Nanobody mutations against U44-Liphistoxin-Lsp1a_1

A loop tyrosine, flanked by an aspartate and a cysteine, is the landmark of this site on U44-Liphistoxin-Lsp1a_1, a protein from the spider Liphistius. Every structure and effect described here is computed, and none is measured.

Target sequence: MKTLFLFLCVLLMIRQHSGAKFCTTSKDCSSQECCVQPDRAADYRQCEELGKPGDYCVLNNTPNKDGVYSGTCPCEQATICRHPCKYCFLPNCEVKENV

Starting nanobody: QVQLQESGGGLVQAGGSLRLSCAASGRTSSTGVMGWFRQAPGKEREFVAAIIWSGGRTYDADSVKGRFAISRDNAKNTVYLQMNSLKPEDTAVYYCAAAESTKRTMREGGFDYWGQGTQVTVSS

Co-folded model of the target and the binder:
């Protein structure tokens, strides 16, 4: 009984410390996330939050056929990836106006 | 935690070239960004170029586009700034900067780590 409880506690702590859920497609993630392969050398994919105001984004970011994004997620629905932008050096997610 | 060391600055004639290097120690993330900023006497620090570590996308300020190129060597954790066709107005202290993540990089002072700077002087 104690050994199983300690094992479960360790598993819960490991999941909490990792901070990210592994995924195969974006369907494995919440509606505010997408499945990302961090770079070409990565042998894993993980759920990451959609881009929020001020986050770096890729212009014309298109997923592969499995709905998996390279490097970063697209911007969240209320925002758009914009460059140039007034207070940024890199493309970033900006809140849409009059939409 | 991350330490940045610039090298390669100096005095050069207009039209000349220099290559700056920035070695990063303690960097463990593949999701960050590294870049170059510069500050001339009496002016605000300005963005020069950046490279997204994942995938290697680069971005240049309009003032240096076509003349400067940022690149990297992943094995050495090093970023380079190749500066060609130098002009007197490129005279500045050049700073290497890094962020461990691309989240909120540009809105809240963005870059968490800074080098001490290297002087570039372009004589006419």
């Amino acid at each position: 009984m104690k050994t199983l409880f300690l094992f479960l506690c360790v598993l819960l702590m490991i999941r909490q410390h990792s901070g990210a859920k592994f995924c195969t497609t974006s369907k494995d993630c919440s509606s505010q996330e997408c499945c990302v392969q961090p770079d070409r050398a990565a042998d894993y994919r993980q759920c990451e939050e959609l881009g929020k105001p001020g986050d770096y984004c890729v212009l014309n970011n298109t997923p592969n056929k499995d709905g998996v994004y390279s490097g970063t997620c697209p911007c969240e629905q209320a925002t758009i990836c914009r460059h140039p932008c007034k207070y940024c050096f890199l493309p970033n997610c900006e809140v849409k106006e009059n939409v | 935690q991350v330490q940045l060391q610039e090298s390669g600055g100096g005095l050069v004639q207009a039209g000349g070239s220099l290559r700056l290097s920035c070695a990063a120690s303690g960097r463990t993330s593949s999701t960050g960004v590294m870049g170059w900023f510069r500050q001339a006497p009496g002016k605000e620090r300005e963005f020069v170029a950046a490279i997204i570590w994942s995938g290697g996308r680069t971005y240049d300020a309009d003032s240096v586009k076509g003349r400067f190129a940022i690149s990297r060597d992943n094995a050495k954790n090093t970023v380079y700034l190749q500066m060609n066709s130098l002009k007197p107005e490129d005279t500045a202290v050049y700073y290497c900067a890094a962020a461990e993540s691309t989240k909120r990089t540009m809105r809240e002072g963005g870059f968490d780590y800074w080098g001490q700077g290297t002087q570039v002087t372009v004589s006419s």

Numbering runs sequentially along each chain. Mutations are always in the binder, and each mutant is made from and compared with the current lead, the best design so far. At the start, the binder's CDR2 and CDR3 meet that tyrosine, target Y56, while its framework F37 and F47 rest against target F89.

Problem. True or false: I52→Y + Y59→G, both in CDR2, would favor predicted binding.

Solution. False; they strongly disfavor it. Binder I52 lies against target Y56, while binder Y59 hydrogen-bonds to Y56 and covers target L90 and P91. The mutant cannot be placed reliably. Crowding at 52 or the lost ring at 59 could be responsible, but the two are not separated. The starting design stays.

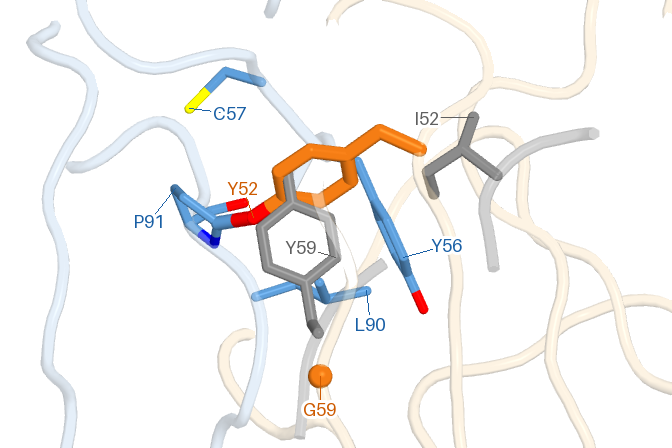
I52→Y + Y59→G near target Y56, C57, L90 and P91, with old side chains gray, new ones orange and target residues blue. Throughout, dashed lines are the polar contacts of just the one model drawn; the description keeps to bonds found in a majority of the models.

Problem. Is T102→A in CDR3 good or bad for predicted binding?

Solution. Good, and it becomes the current lead. Threonine leans on target Y56 and shares a backbone hydrogen bond with it, whereas alanine only grazes it. Binder K103 takes over that bond, although K103's salt bridge and R104's backbone bond to target D55 disappear. A smaller side chain may let the loop settle more comfortably, but the contacts alone do not explain the gain.

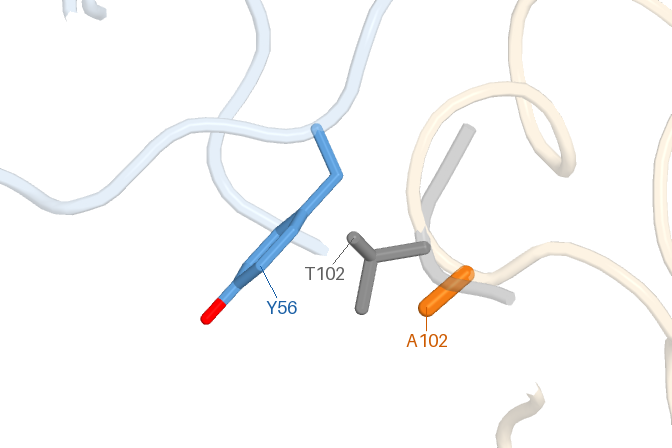
T102→A beside target Y56.

Problem. What happens to predicted affinity when W53→H is introduced into CDR2?

Solution. It holds about steady. Neither tryptophan nor histidine keeps contact with the target in this pose, so the smaller ring apparently costs little. The mutation is not kept.

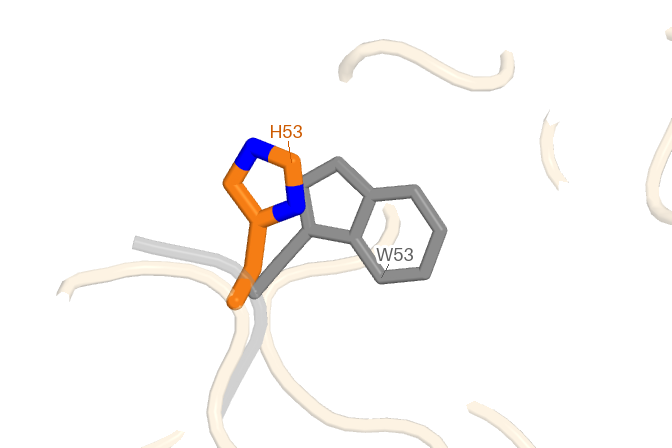
W53→H, with no target residue near enough to draw.

Problem. Does G32→L in CDR1 weaken or strengthen the modelled grip?

Solution. It weakens it, and the lead stays. Neither residue holds a contact with the target. Elsewhere, binder M106 gains contact with target Y56 while K103 loses its backbone bond to it, suggesting that the added bulk disturbs CDR3 without earning a contact of its own.

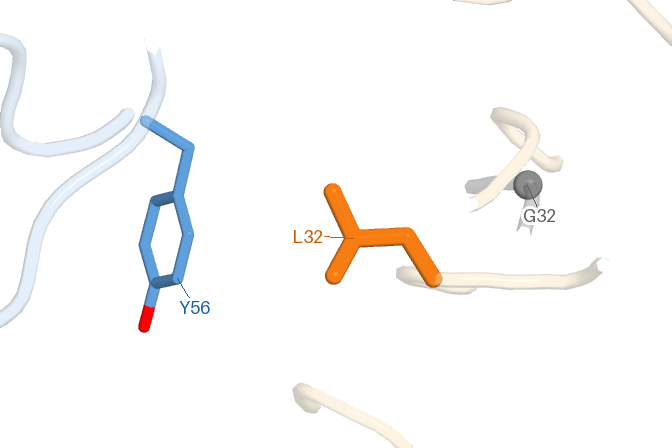
G32→L near target Y56.

Problem. True or false: W53→H in CDR2 + R107→Y in CDR3 would favor predicted binding.

Solution. False; the pair disfavors it and is dropped. Position 53 remains out of contact. Binder R107 lies against target G54, shares a backbone bond with it and forms a salt bridge with target D55, all of which the tyrosine loses. Since W53→H alone is neutral on this lead, R107→Y is the likelier cause.

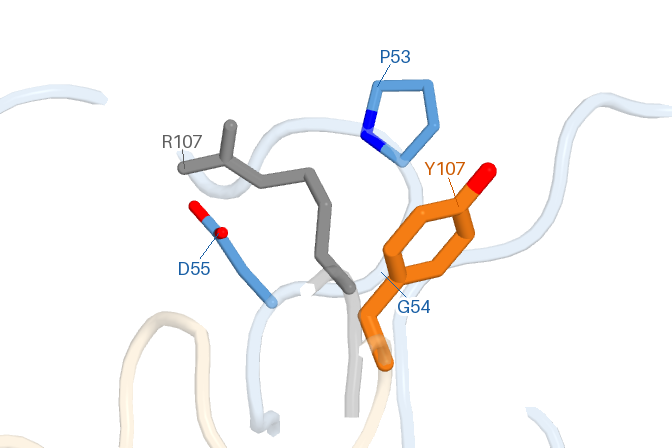
R107→Y near target P53, G54 and D55.

Problem. Is S30→R in CDR1 + R107→Y in CDR3 good or bad for predicted binding?

Solution. Bad, so the lead is unchanged. Neither serine nor arginine at 30 engages the target. Y107 gives up the contacts with target G54 and D55 and merely brushes target F89. Binder K103 recovers its salt bridge to D55 but loses its backbone bond to target Y56.

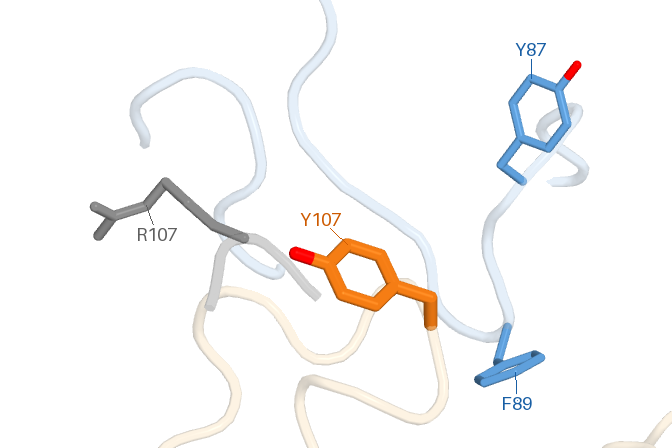
R107→Y near target Y87 and F89, with the old binder overlaid on the new pose.

Problem. What does R107→Y alone do to predicted affinity?

Solution. Affinity falls, and the mutant is set aside. The tyrosine only skims target Y87 and F89. Binder K103 pairs with target D55 and M106 meets target G54, but K103 loses its bonds to the backbone of target E49 and Y56. This mutation suffices for a loss, plausibly because a neutral ring cannot replace arginine's charge beside D55.

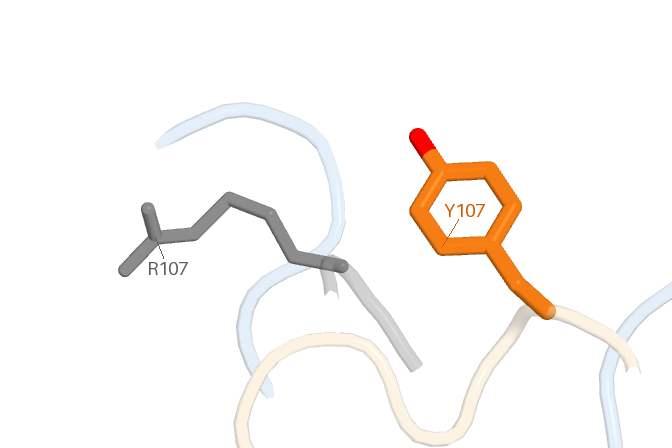
R107→Y with the old binder overlaid on the new pose and no target residue near enough to draw.

Problem. Does K103→F in CDR3 loosen or tighten the modelled grip?

Solution. It loosens it, so lysine stays. K103 hydrogen-bonds to the backbone of target E49, lies along target D55 and shares a backbone bond with target Y56. Phenylalanine only rests against Y56. This acidic, carbonyl-lined patch seems to suit a flexible, charged donor better than a nonpolar ring.

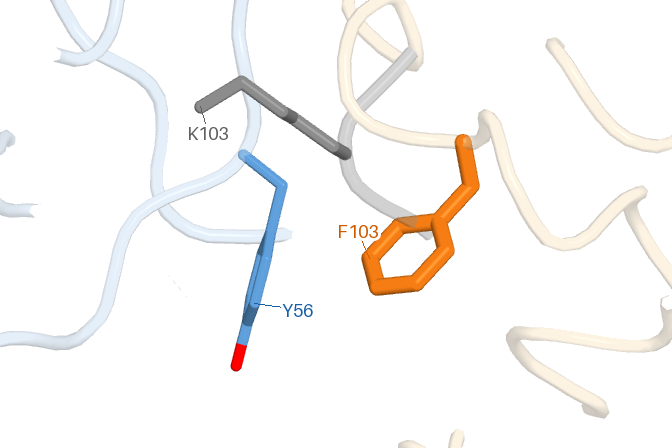
K103→F beside target Y56, with the old binder overlaid on the new pose.

Problem. True or false: S30→R + G32→L, both in CDR1, would favor predicted binding.

Solution. True, and this is the new lead. The pose shifts, bringing both previously idle positions into play. R30 lies against target D39 and hydrogen-bonds to target Y44, while L32 nestles against target Y56 and G71. Binder R27 gains a salt bridge and S29 a hydrogen bond to D39, and T28 gains a backbone bond to target R40. In exchange, binder R57 leaves target V58 and binder Y59 leaves Y56. Because G32→L alone is unfavorable and S30→R is never tested alone, the credit goes to the pair.

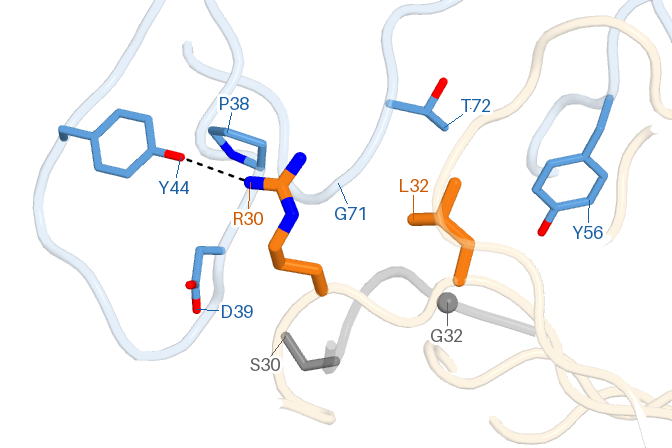
S30→R + G32→L among target P38, D39, Y44, Y56, G71 and T72, with the old binder overlaid on the new pose.

Problem. On this lead, is W53→H in CDR2 good or bad for predicted binding?

Solution. Very bad, and it is not kept. W53 now lies against target R40, and a broad aromatic ring suits an arginine neighbor. Histidine loses that contact and the pose shifts. Binder Y59 returns to target Y56, but R27, T28 and S29 lose their bonds to target D39 and R40. The same mutation is neutral earlier, probably because the tryptophan has no partner in that pose.

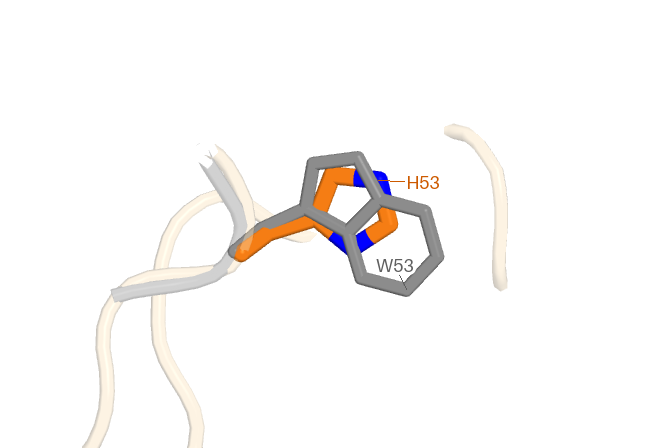
W53→H with the old binder overlaid on the new pose and no target residue near enough to draw.

Problem. What happens to predicted affinity with S29→R in CDR1 + E108→R in CDR3?

Solution. It falls sharply, and the lead stays. Binder S29 hydrogen-bonds to target D39, makes backbone bonds with target R40 and touches target A41; E108 only grazes target F89. Neither arginine finds a partner, the pose shifts, and binder R27, T28 and R30 lose contacts with D39 and R40. A long positive side chain may fit poorly beside R40, though E108→R could share the blame.

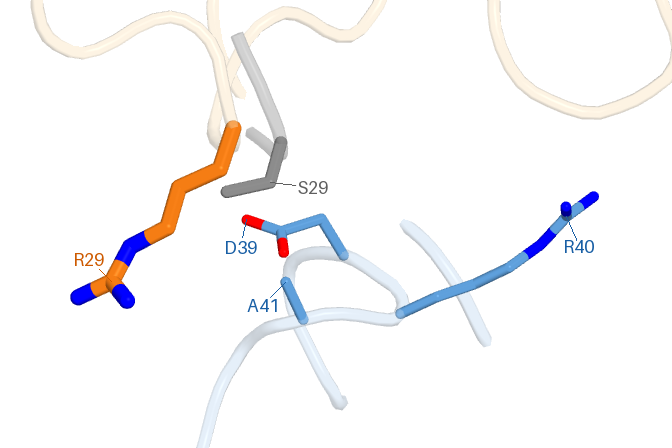
S29→R near target D39, R40 and A41.

Problem. Does S29→Y in CDR1 weaken or strengthen the modelled grip?

Solution. It weakens it greatly, so serine stays. Tyrosine keeps none of serine's contacts with target D39, R40 and A41. The pose shifts, returning binder R57 to target V58 while R27, T28 and R30 lose contacts with D39 and R40. The ring seems a poor substitute for a short hydroxyl side chain here.

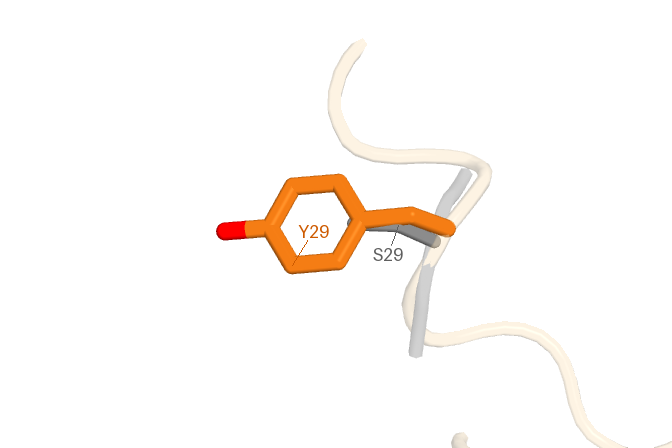
S29→Y with the old binder overlaid on the new pose and no target residue near enough to draw.

Problem. True or false: A99→L in CDR3 would favor predicted binding.

Solution. True, and it is carried forward. Alanine makes no lasting contact, whereas leucine reaches target Y56. The longer nonpolar side chain probably fills space beside the aromatic ring.

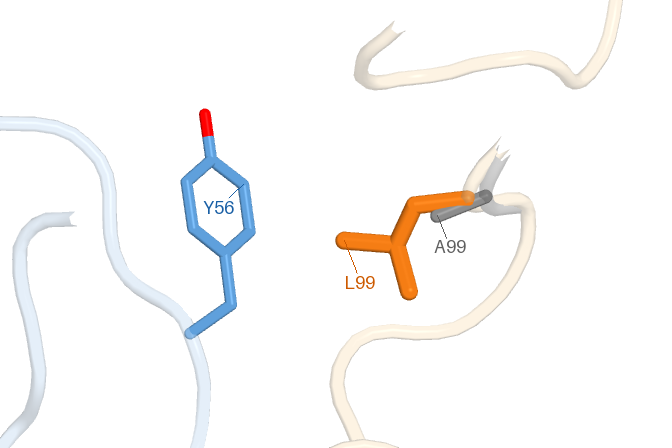
A99→L beside target Y56.

Problem. Is T31→D in CDR1 good or bad for predicted binding?

Solution. Very bad, and the lead is unchanged. Binder T31 makes a backbone hydrogen bond to target R40, but the aspartate mutant has no trustworthy placement. Although R40 is positive, its neighbor D39 is negative, so charge repulsion is one possible explanation.

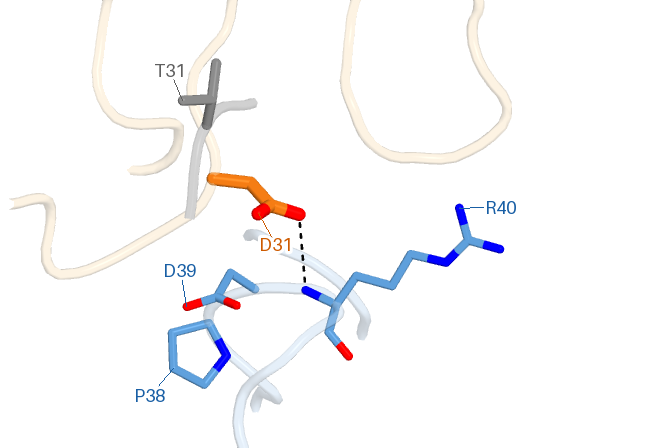
T31→D near target P38, D39 and R40.

Problem. What happens to predicted affinity when S29→Y is introduced into CDR1 of the lead carrying L99?

Solution. It falls, though less steeply than before, and serine stays. Tyrosine now preserves the backbone bonds with target R40 and lies against R40 and A41, but loses the hydrogen bond to target D39. The ring can evidently be accommodated, so the missing bond, lost in every replacement of S29, may be the common cost.

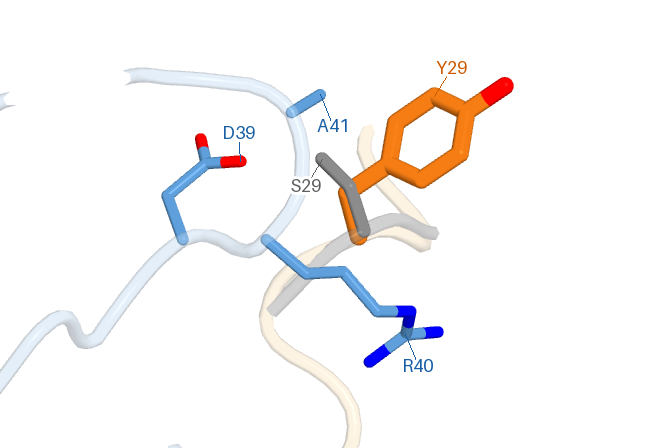
S29→Y beside target D39, R40 and A41.

Problem. Does R27→A + R30→L, both in CDR1, loosen or tighten the modelled grip?

Solution. The pair loosens it greatly and is dropped. Alanine loses R27's salt bridge to target D39. R30 lies against target P38 and D39 and hydrogen-bonds to target Y44, whereas leucine only brushes D39. Binder S29 also loses its bonds to D39 and R40. Positive charge around D39 likely anchors the loop, though each arginine's share is unknown.

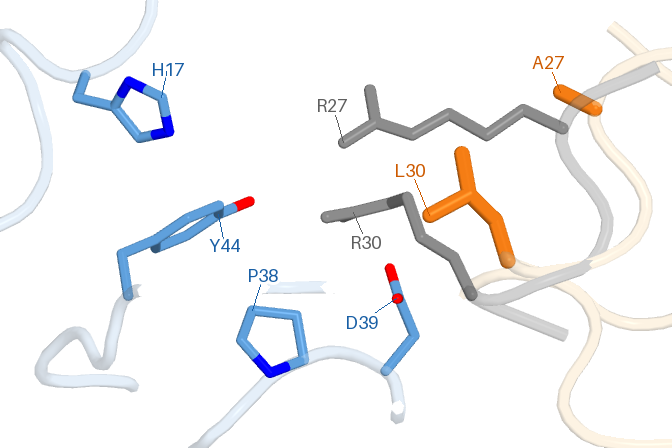
R27→A + R30→L near target H17, P38, D39 and Y44.

Problem. True or false: L99→K in CDR3 would favor predicted binding.

Solution. False; binding is essentially unaffected, and leucine stays. Lysine also rests against target Y56, presumably through its hydrocarbon stem, so reach may matter more than charge. Binder V33 gains contact with target L90 and R104 with target G54, while K103 loses its bonds to the backbone of target E49 and L50.

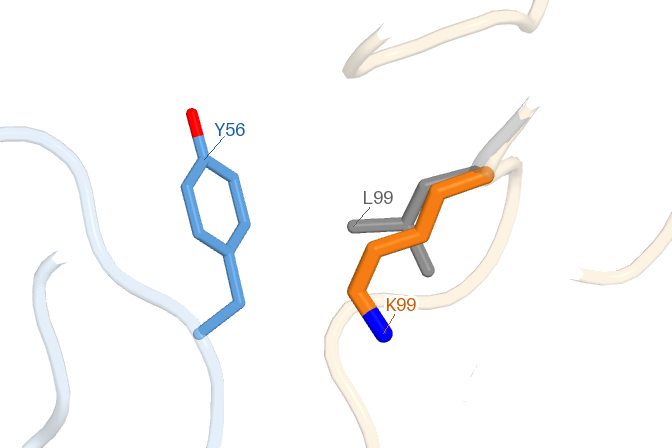
L99→K beside target Y56.

The best design overall carries S30→R + G32→L + A99→L + T102→A. It is predicted to bind far better than the start, and its interface is modelled with confidence.

Final nanobody: QVQLQESGGGLVQAGGSLRLSCAASGRTSRTLVMGWFRQAPGKEREFVAAIIWSGGRTYDADSVKGRFAISRDNAKNTVYLQMNSLKPEDTAVYYCAALESAKRTMREGGFDYWGQGTQVTVSS

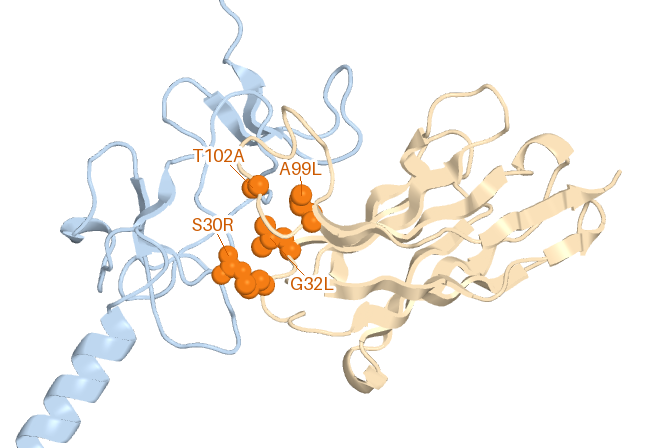
The final complex, with the target pale blue, the binder pale orange and side chains that differ from the start as orange spheres.

The predictions favor a largely nonpolar collar around target Y56, supplied by binder L32, V33, I52, L99, A102 and M106, with a long side chain at 99 and a small one at 102. At target D39 and R40 they favor arginines at binder 27 and 30, a small hydroxyl at 29, threonine over aspartate at 31 and tryptophan's broad ring at 53. Binder K103 supplies a positive donor for target D55 and the backbone of E49 and L50. Binder F37, F47, Y59 and F111 cover the patch formed by target F89, L90 and P91, though none is tested alone.

The predictions argue against bulk at 29, removing both CDR1 arginines, phenylalanine at 103 and combining I52→Y with Y59→G. They also disfavor tyrosine at 107, though only the earlier pose is tested. Preferences depend on context: L32 is favored alongside R30 but not alone, and W53 matters once it meets target R40.